Mutating a minibinder against a GNAT acetyltransferase

The target is a GNAT acetyltransferase from Lachnospiraceae: MLTYDDALNMNYYKKTTFSGWMENMRFKITKDTSDDGEDIFHAWIWQGPYIFDLVPAEKKIEHTEPFTEDGRKATVDWINKEFDSHLDLYGKKVCR

The starting binder is: SLSEKDLEIYKEIQKELRQSLKNGSASLSIYKRLAKIVFKMKDPDIKAVMFEMLRNYLIYIMNQ

Structure prediction before any mutation:
């Protein structure tokens, strides 16, 4: 499980992106701007081991939250929920 | 499948990057040491992931 502390803090995301993985799941969390001009967290997950740019958009699922502390925690909760919901894809050793 | 050695290396690197970011000890010295380890890894997909993580780490340090 990805913890709130391991997901880094708001100041980190003002500067750059956090990407990592958990078993056979890759994830990316970044600060972005919505179509309405609001600051958001934008997150993706996909099956490993590949970097974000090598994986087609249709092979990723994505999620957004407001760029707030509550939004940061909700993003982490979403990542953990998707991991637990698809253990057949993610709950194994990283593999091609 | 990927080798157990490569999997252990990536787990250790990810742990150290996260810990140094969490505790405020992120540094160019850590970056350079980990980059040398990643450079010697053999699996090109794992290596690319590791360099992606290191790139983000470096961006953070340079913007502190």
């Amino acid at each position: 499980m990805l913890t709130y502390d391991d997901a880094l803090n708001m100041n980190y995301y003002k500067k750059t992106t956090f990407s990592g993985w958990m078993e056979n799941m890759r994830f990316k969390i970044t600060k972005d701007t919505s179509d309405d001009g609001e600051d958001i967290f934008h997150a993706w997950i996909w099956q490993g081991p590949y970097i974000f740019d090598l994986v087609p958009a249709e092979k990723k699922i994505e999620h957004t939250e407001p760029f707030t502390e509550d939004g940061r925690k909700a993003t982490v909760d979403w990542i953990n929920k998707e991991f637990d919901s698809h253990l057949d894809l993610y709950g194994k050793k990283v593999c091609r | 499948s990927l080798s157990e050695k490569d999997l252990e290396i990536y787990k250790e690197i990810q742990k150290e990057l996260r810990q140094s970011l969490k505790n405020g000890s992120a540094s160019l010295s850590i970056y350079k040491r980990l980059a040398k380890i990643v450079f010697k890894m053999k699996d090109p997909d794992i290596k690319a992931v590791m360099f992606e993580m290191l790139r983000n780490y470096l961006i953070y340090i340079m913007n502190q």

All structures and changes in binding described here come from computation, not from experiment.

Binder K22, in helix 1, rests against target D5 and forms a salt bridge with D6. What does K22->A do?

Prediction: Computed binding goes down, and K22 stays. Alanine only grazes target D5 and L8. The likely cost is the loss of a positive charge beside an acidic patch.

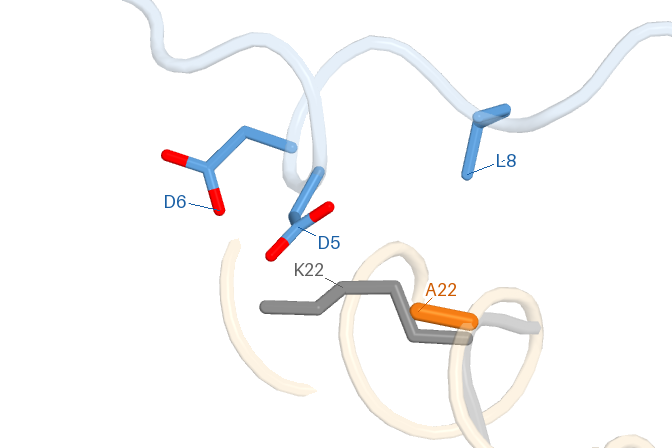
K22->A, with the old side chain gray, the new one orange, and target D5, D6 and L8 blue. The close-ups each come from a single predicted structure, whose polar contacts are dashed; a bond that most other predictions lack is treated as absent in the text.

In helix 3, binder E52 makes a salt bridge with target R26, hydrogen-bonds to S19 and touches I51. How does E52->L fare?

Prediction: The mutation is predicted to be strongly deleterious and is dropped. No reliable bound arrangement emerges, plausibly because leucine can supply neither the charge nor the side-chain hydrogen bond.

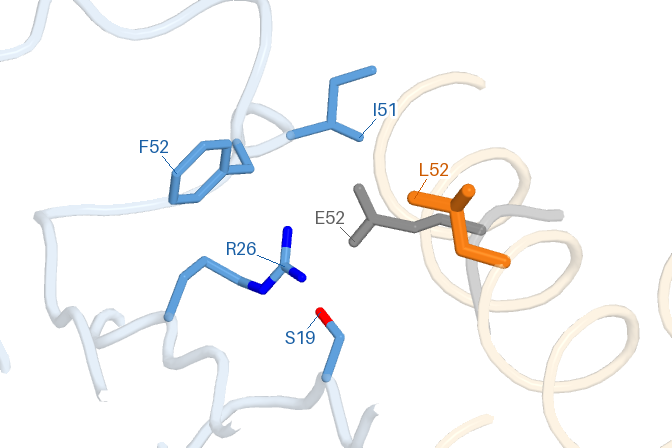
E52->L beside target S19, R26, I51 and F52.

Binder I46, in helix 3, lies against target W21. What follows from I46->L?

Prediction: Predicted affinity increases, making this mutant the best design so far. Leucine lightly brushes target P49 and V94, and binder V49 loses its contact with target W21. Leucine's shape or greater helix propensity may help, but the contacts do not explain the gain.

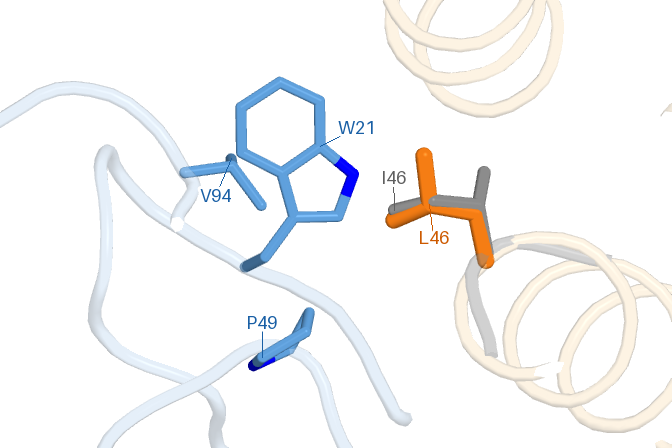
I46->L with target W21, P49 and V94.

Binder D45, in helix 3, leans on target Y50 and forms a salt bridge with R96. What happens with D45->Y?

Prediction: Computed binding goes down sharply, so D45 is kept. Tyrosine still meets target Y50, but the salt bridge is gone, probably the main cost. Helix 1 contacts also change: binder R18 pairs with target D6, while binder L7 and Q14 let go of target V94 and W21, respectively.

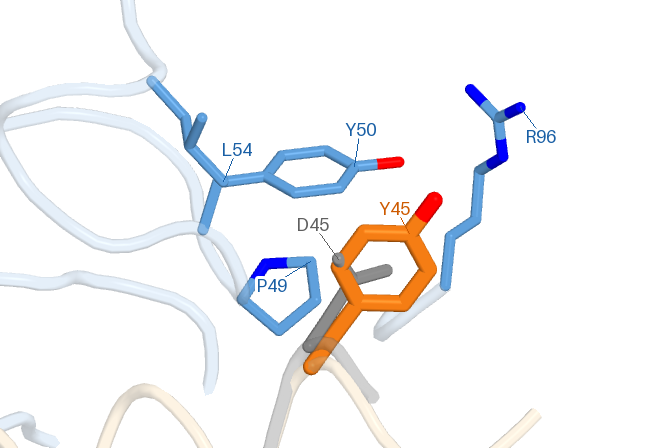
D45->Y near target P49, Y50, L54 and R96.

Binder L2, in the loop before helix 1, contacts target V94. What is the effect of L2->I?

Prediction: This mutation is predicted to be beneficial and is carried forward with L46. Isoleucine makes only glancing contact with target V94, C95 and R96, which leaves the reason for the improvement unclear.

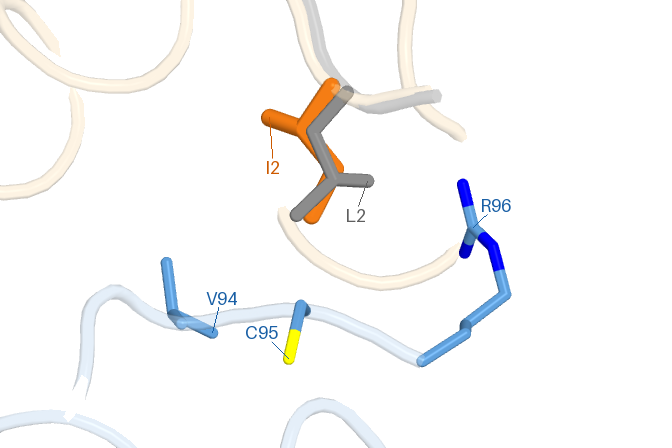
L2->I alongside target V94, C95 and R96.

Binder Y60, in helix 3, sits against target Y12 and K15. How does the Y60->E mutant compare with the best design so far?

Prediction: Predicted affinity decreases greatly, and Y60 remains. The mutant cannot be placed on the target with confidence. Although glutamate could in principle pair with target K15, this site seems to depend on the broad surface of the ring.

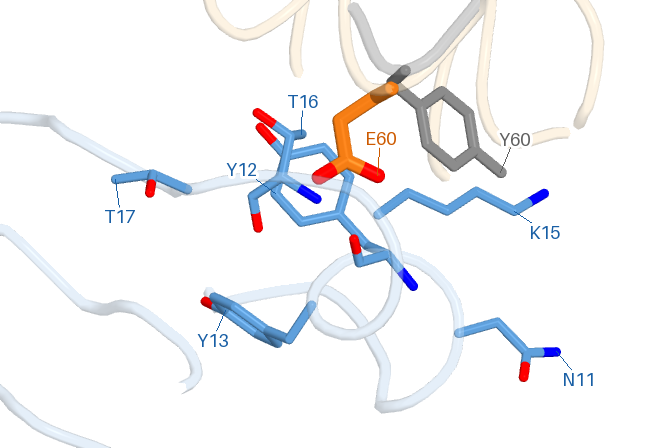
Y60->E, overlaid on the earlier design's pose, with target residues including Y12, K15 and T16.

Binder V49, in helix 3, touches target R26 and I51. What comes of V49->A?

Prediction: The change is predicted to be neutral and is not adopted. Alanine scarcely reaches target R26, P49 and I51. New contacts may compensate: binder D45 meets target P49, binder L46 meets target V94, and binder N56 hydrogen-bonds to target T16.

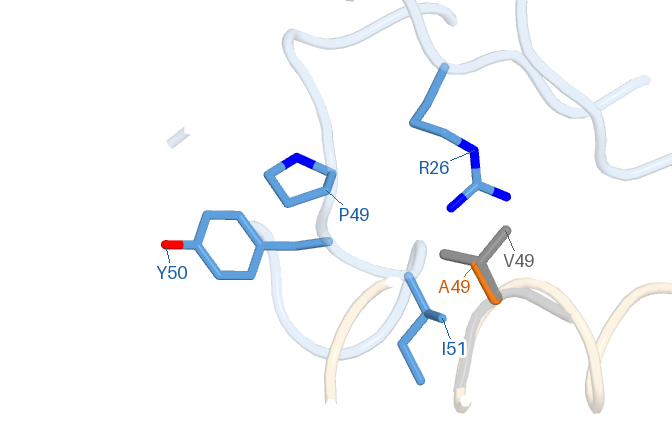
V49->A among target R26, P49, Y50 and I51.

Further along helix 3, binder I59 rests on target T16. What does I59->N do?

Prediction: Computed binding is about the same, so I59 stays. Asparagine just skims target T16, while binder M53 gains contact with target G20. The hydrophobic contact at position 59 appears to contribute little.

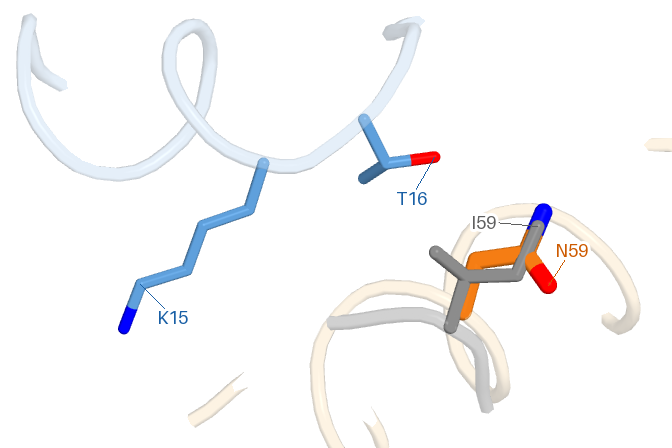
I59->N next to target K15 and T16.

Binder D45 still touches target Y50 and pairs with R96 from helix 3. How does D45->M fare?

Prediction: There is a large decrease in predicted affinity, and the mutant is set aside. It yields no dependable model of the complex. Flexible methionine and aromatic tyrosine both lack a negative charge, which points to the salt bridge as the important feature.

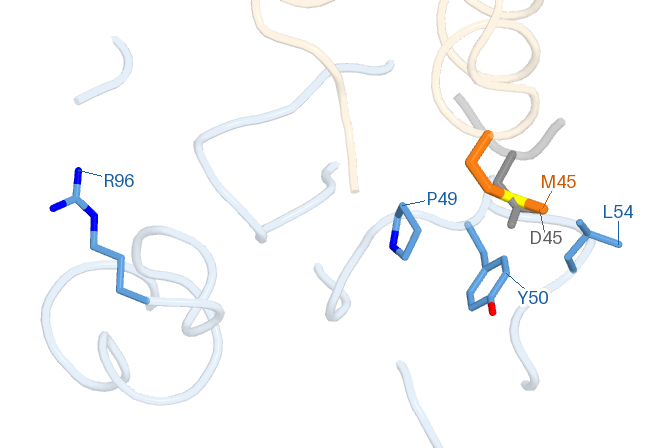
D45->M with target P49, Y50, L54 and R96.

Binder D43, in the loop before helix 3, also forms a salt bridge with target R96. What follows from D43->E?

Prediction: The mutation is predicted to be highly deleterious, and D43 is retained. Glutamate finds no stable partner, and binder D45 loses its own bridge to target R96. Binder Y10 and K11 also lose contact with target V94 and W21, respectively. Since the charge is unchanged, the extra methylene group probably upsets the geometry around the arginine.

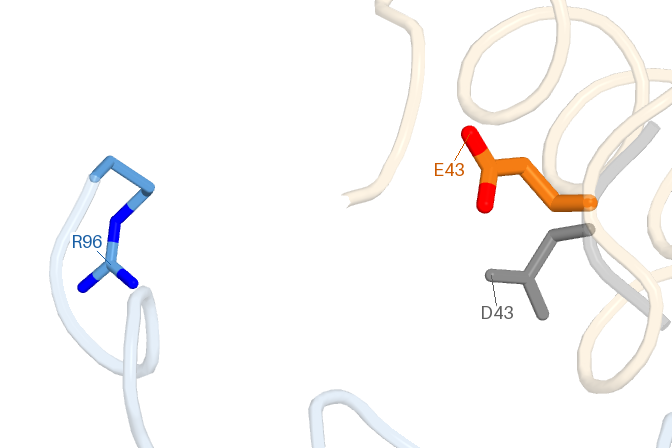
D43->E and target R96.

Binder N56, in helix 3, touches target T17 and hydrogen-bonds to its backbone. What happens with N56->E?

Prediction: Computed binding goes up, and E56 joins I2 and L46 in the best design so far. Glutamate lies along target T17, F18 and S19, hydrogen-bonds to both the backbone and side chain of S19, and uses its own backbone to bond to T16. Binder E52 trades its hydrogen bond to target S19 for one to the backbone of target F52, while binder V49 and M53 gain contact with target Y50 and G20, respectively. The longer side chain likely brings a good hydrogen-bond acceptor within reach of the target strand.

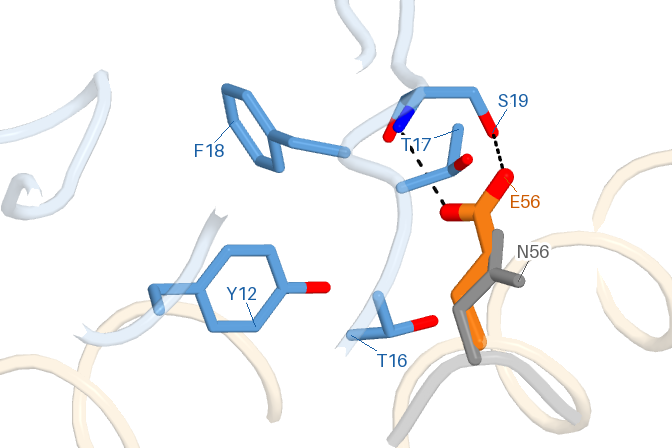
N56->E with target Y12, T16, T17, F18 and S19.

With binder E56 now lying along target T16 to S19, what is the effect of E56->H?

Prediction: Predicted affinity decreases steeply, so glutamate stays. Histidine hydrogen-bonds to target T16 and touches T17, but does not engage F18 or S19, and binder E52 bonds to target S19 again. Like asparagine, histidine misses the backbone of S19, supporting the idea that this bond sets glutamate apart.

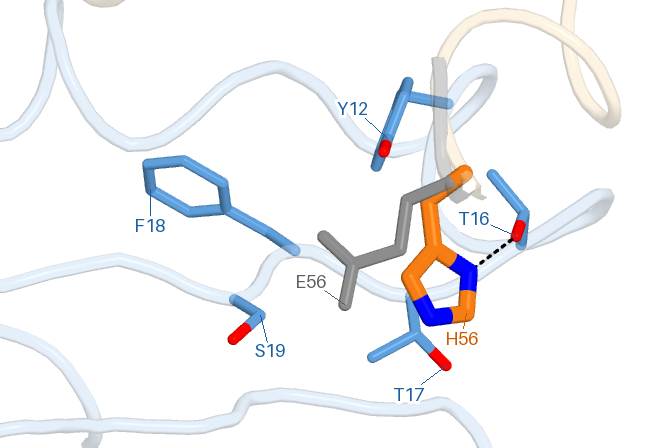
E56->H with target Y12, T16, T17, F18 and S19.

In the design carrying I2 and E56, binder D45 keeps its contacts with target Y50 and R96. What does D45->Y do in this setting?

Prediction: It is again predicted to be strongly deleterious and is discarded. Tyrosine touches target Y50 without bridging to R96, and binder Y10, K11 and Q14 lose contacts around target V94 and W21. Gains elsewhere apparently cannot replace the charge pair.

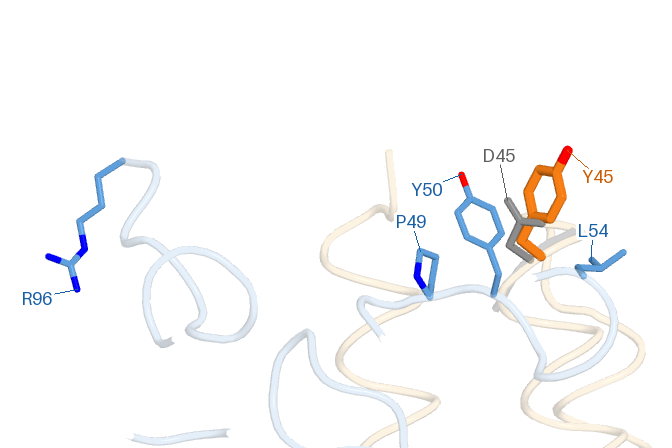
D45->Y beside target P49, Y50, L54 and R96.

Binder Y10, in helix 1, lies against both target W21 and V94. How does Y10->L fare?

Prediction: Computed binding goes down, and Y10 is kept. Leucine reaches only target W21. Binder Q14 loses contacts with that tryptophan, and binder L46 leaves target P49, though new contacts include a salt bridge from binder E4 to target K93. The larger ring probably spans W21 and V94 better.

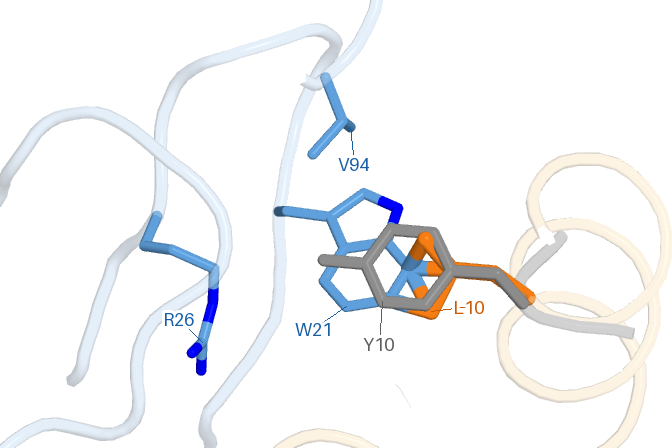
Y10->L near target W21, R26 and V94.

What comes of D45->M with E56 present, where binder D45 again starts against target Y50 and paired with R96?

Prediction: Predicted affinity decreases sharply, leaving D45 in place. This time methionine is modelled against target Y50, with no salt bridge, and binder Y10, K11 and Q14 lose contacts. Every replacement tried here suggests that touching Y50 is not enough without the negative charge.

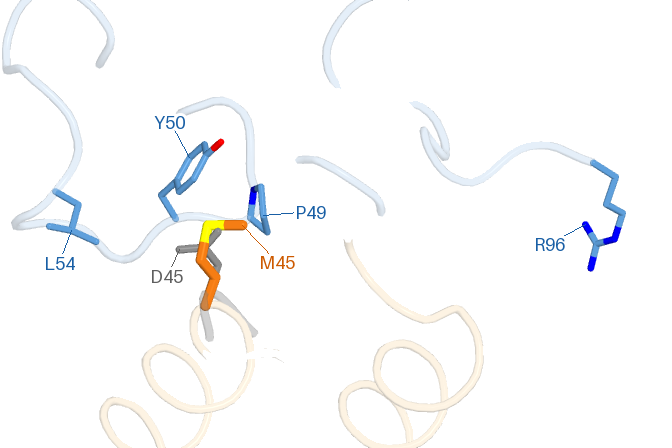
D45->M alongside target P49, Y50, L54 and R96.

Binder E52, in helix 3, now pairs with target R26, touches I51 and hydrogen-bonds to the backbone of F52. What follows from E52->R?

Prediction: Computed binding goes far down, and E52 stays. No convincing bound structure is found. Arginine may be repelled by target R26, but uncharged leucine also fares badly, so losing the carboxylate is the likelier common cause.

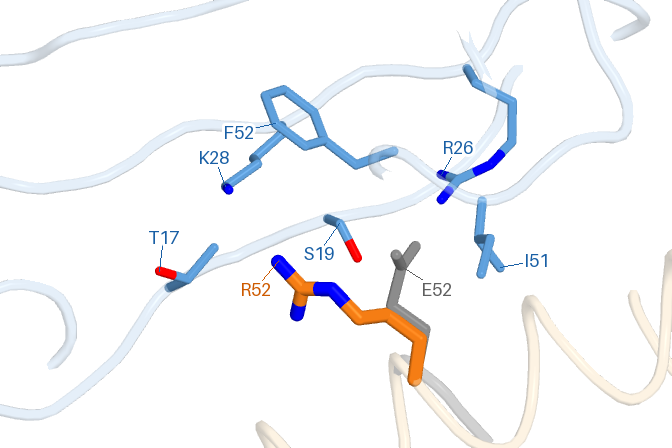
E52->R, overlaid on the earlier design's pose, with target residues including R26, K28, I51 and F52.

The best design overall carries L2->I, I46->L and N56->E. Its interface is confidently modelled, and its predicted binding is far better than that of the starting binder.

Its sequence is: SISEKDLEIYKEIQKELRQSLKNGSASLSIYKRLAKIVFKMKDPDLKAVMFEMLREYLIYIMNQ

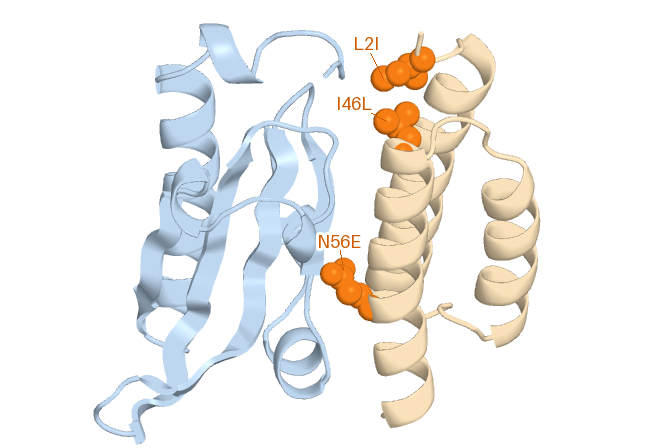
The final complex, with the target pale blue, the binder pale orange and the side chains that differ from the start as orange spheres.

Against this target, the predictions favor precisely placed acidic side chains: binder D43 and D45 at target R96, binder E52 at target R26, and binder E56 reaching target S19. They also favor tyrosine at binder position 60, against target Y12 and K15, and at position 10, across target W21 and V94, along with a positive side chain at position 22 facing target D6.

Isoleucine at binder position 2 and leucine at 46 are preferred for reasons the contacts leave open, while 49 tolerates alanine and 59 tolerates asparagine. The predictions argue against removing or reversing the key charges, lengthening binder D43 even with its charge intact, and exchanging either of those tyrosines for a smaller, nonaromatic side chain.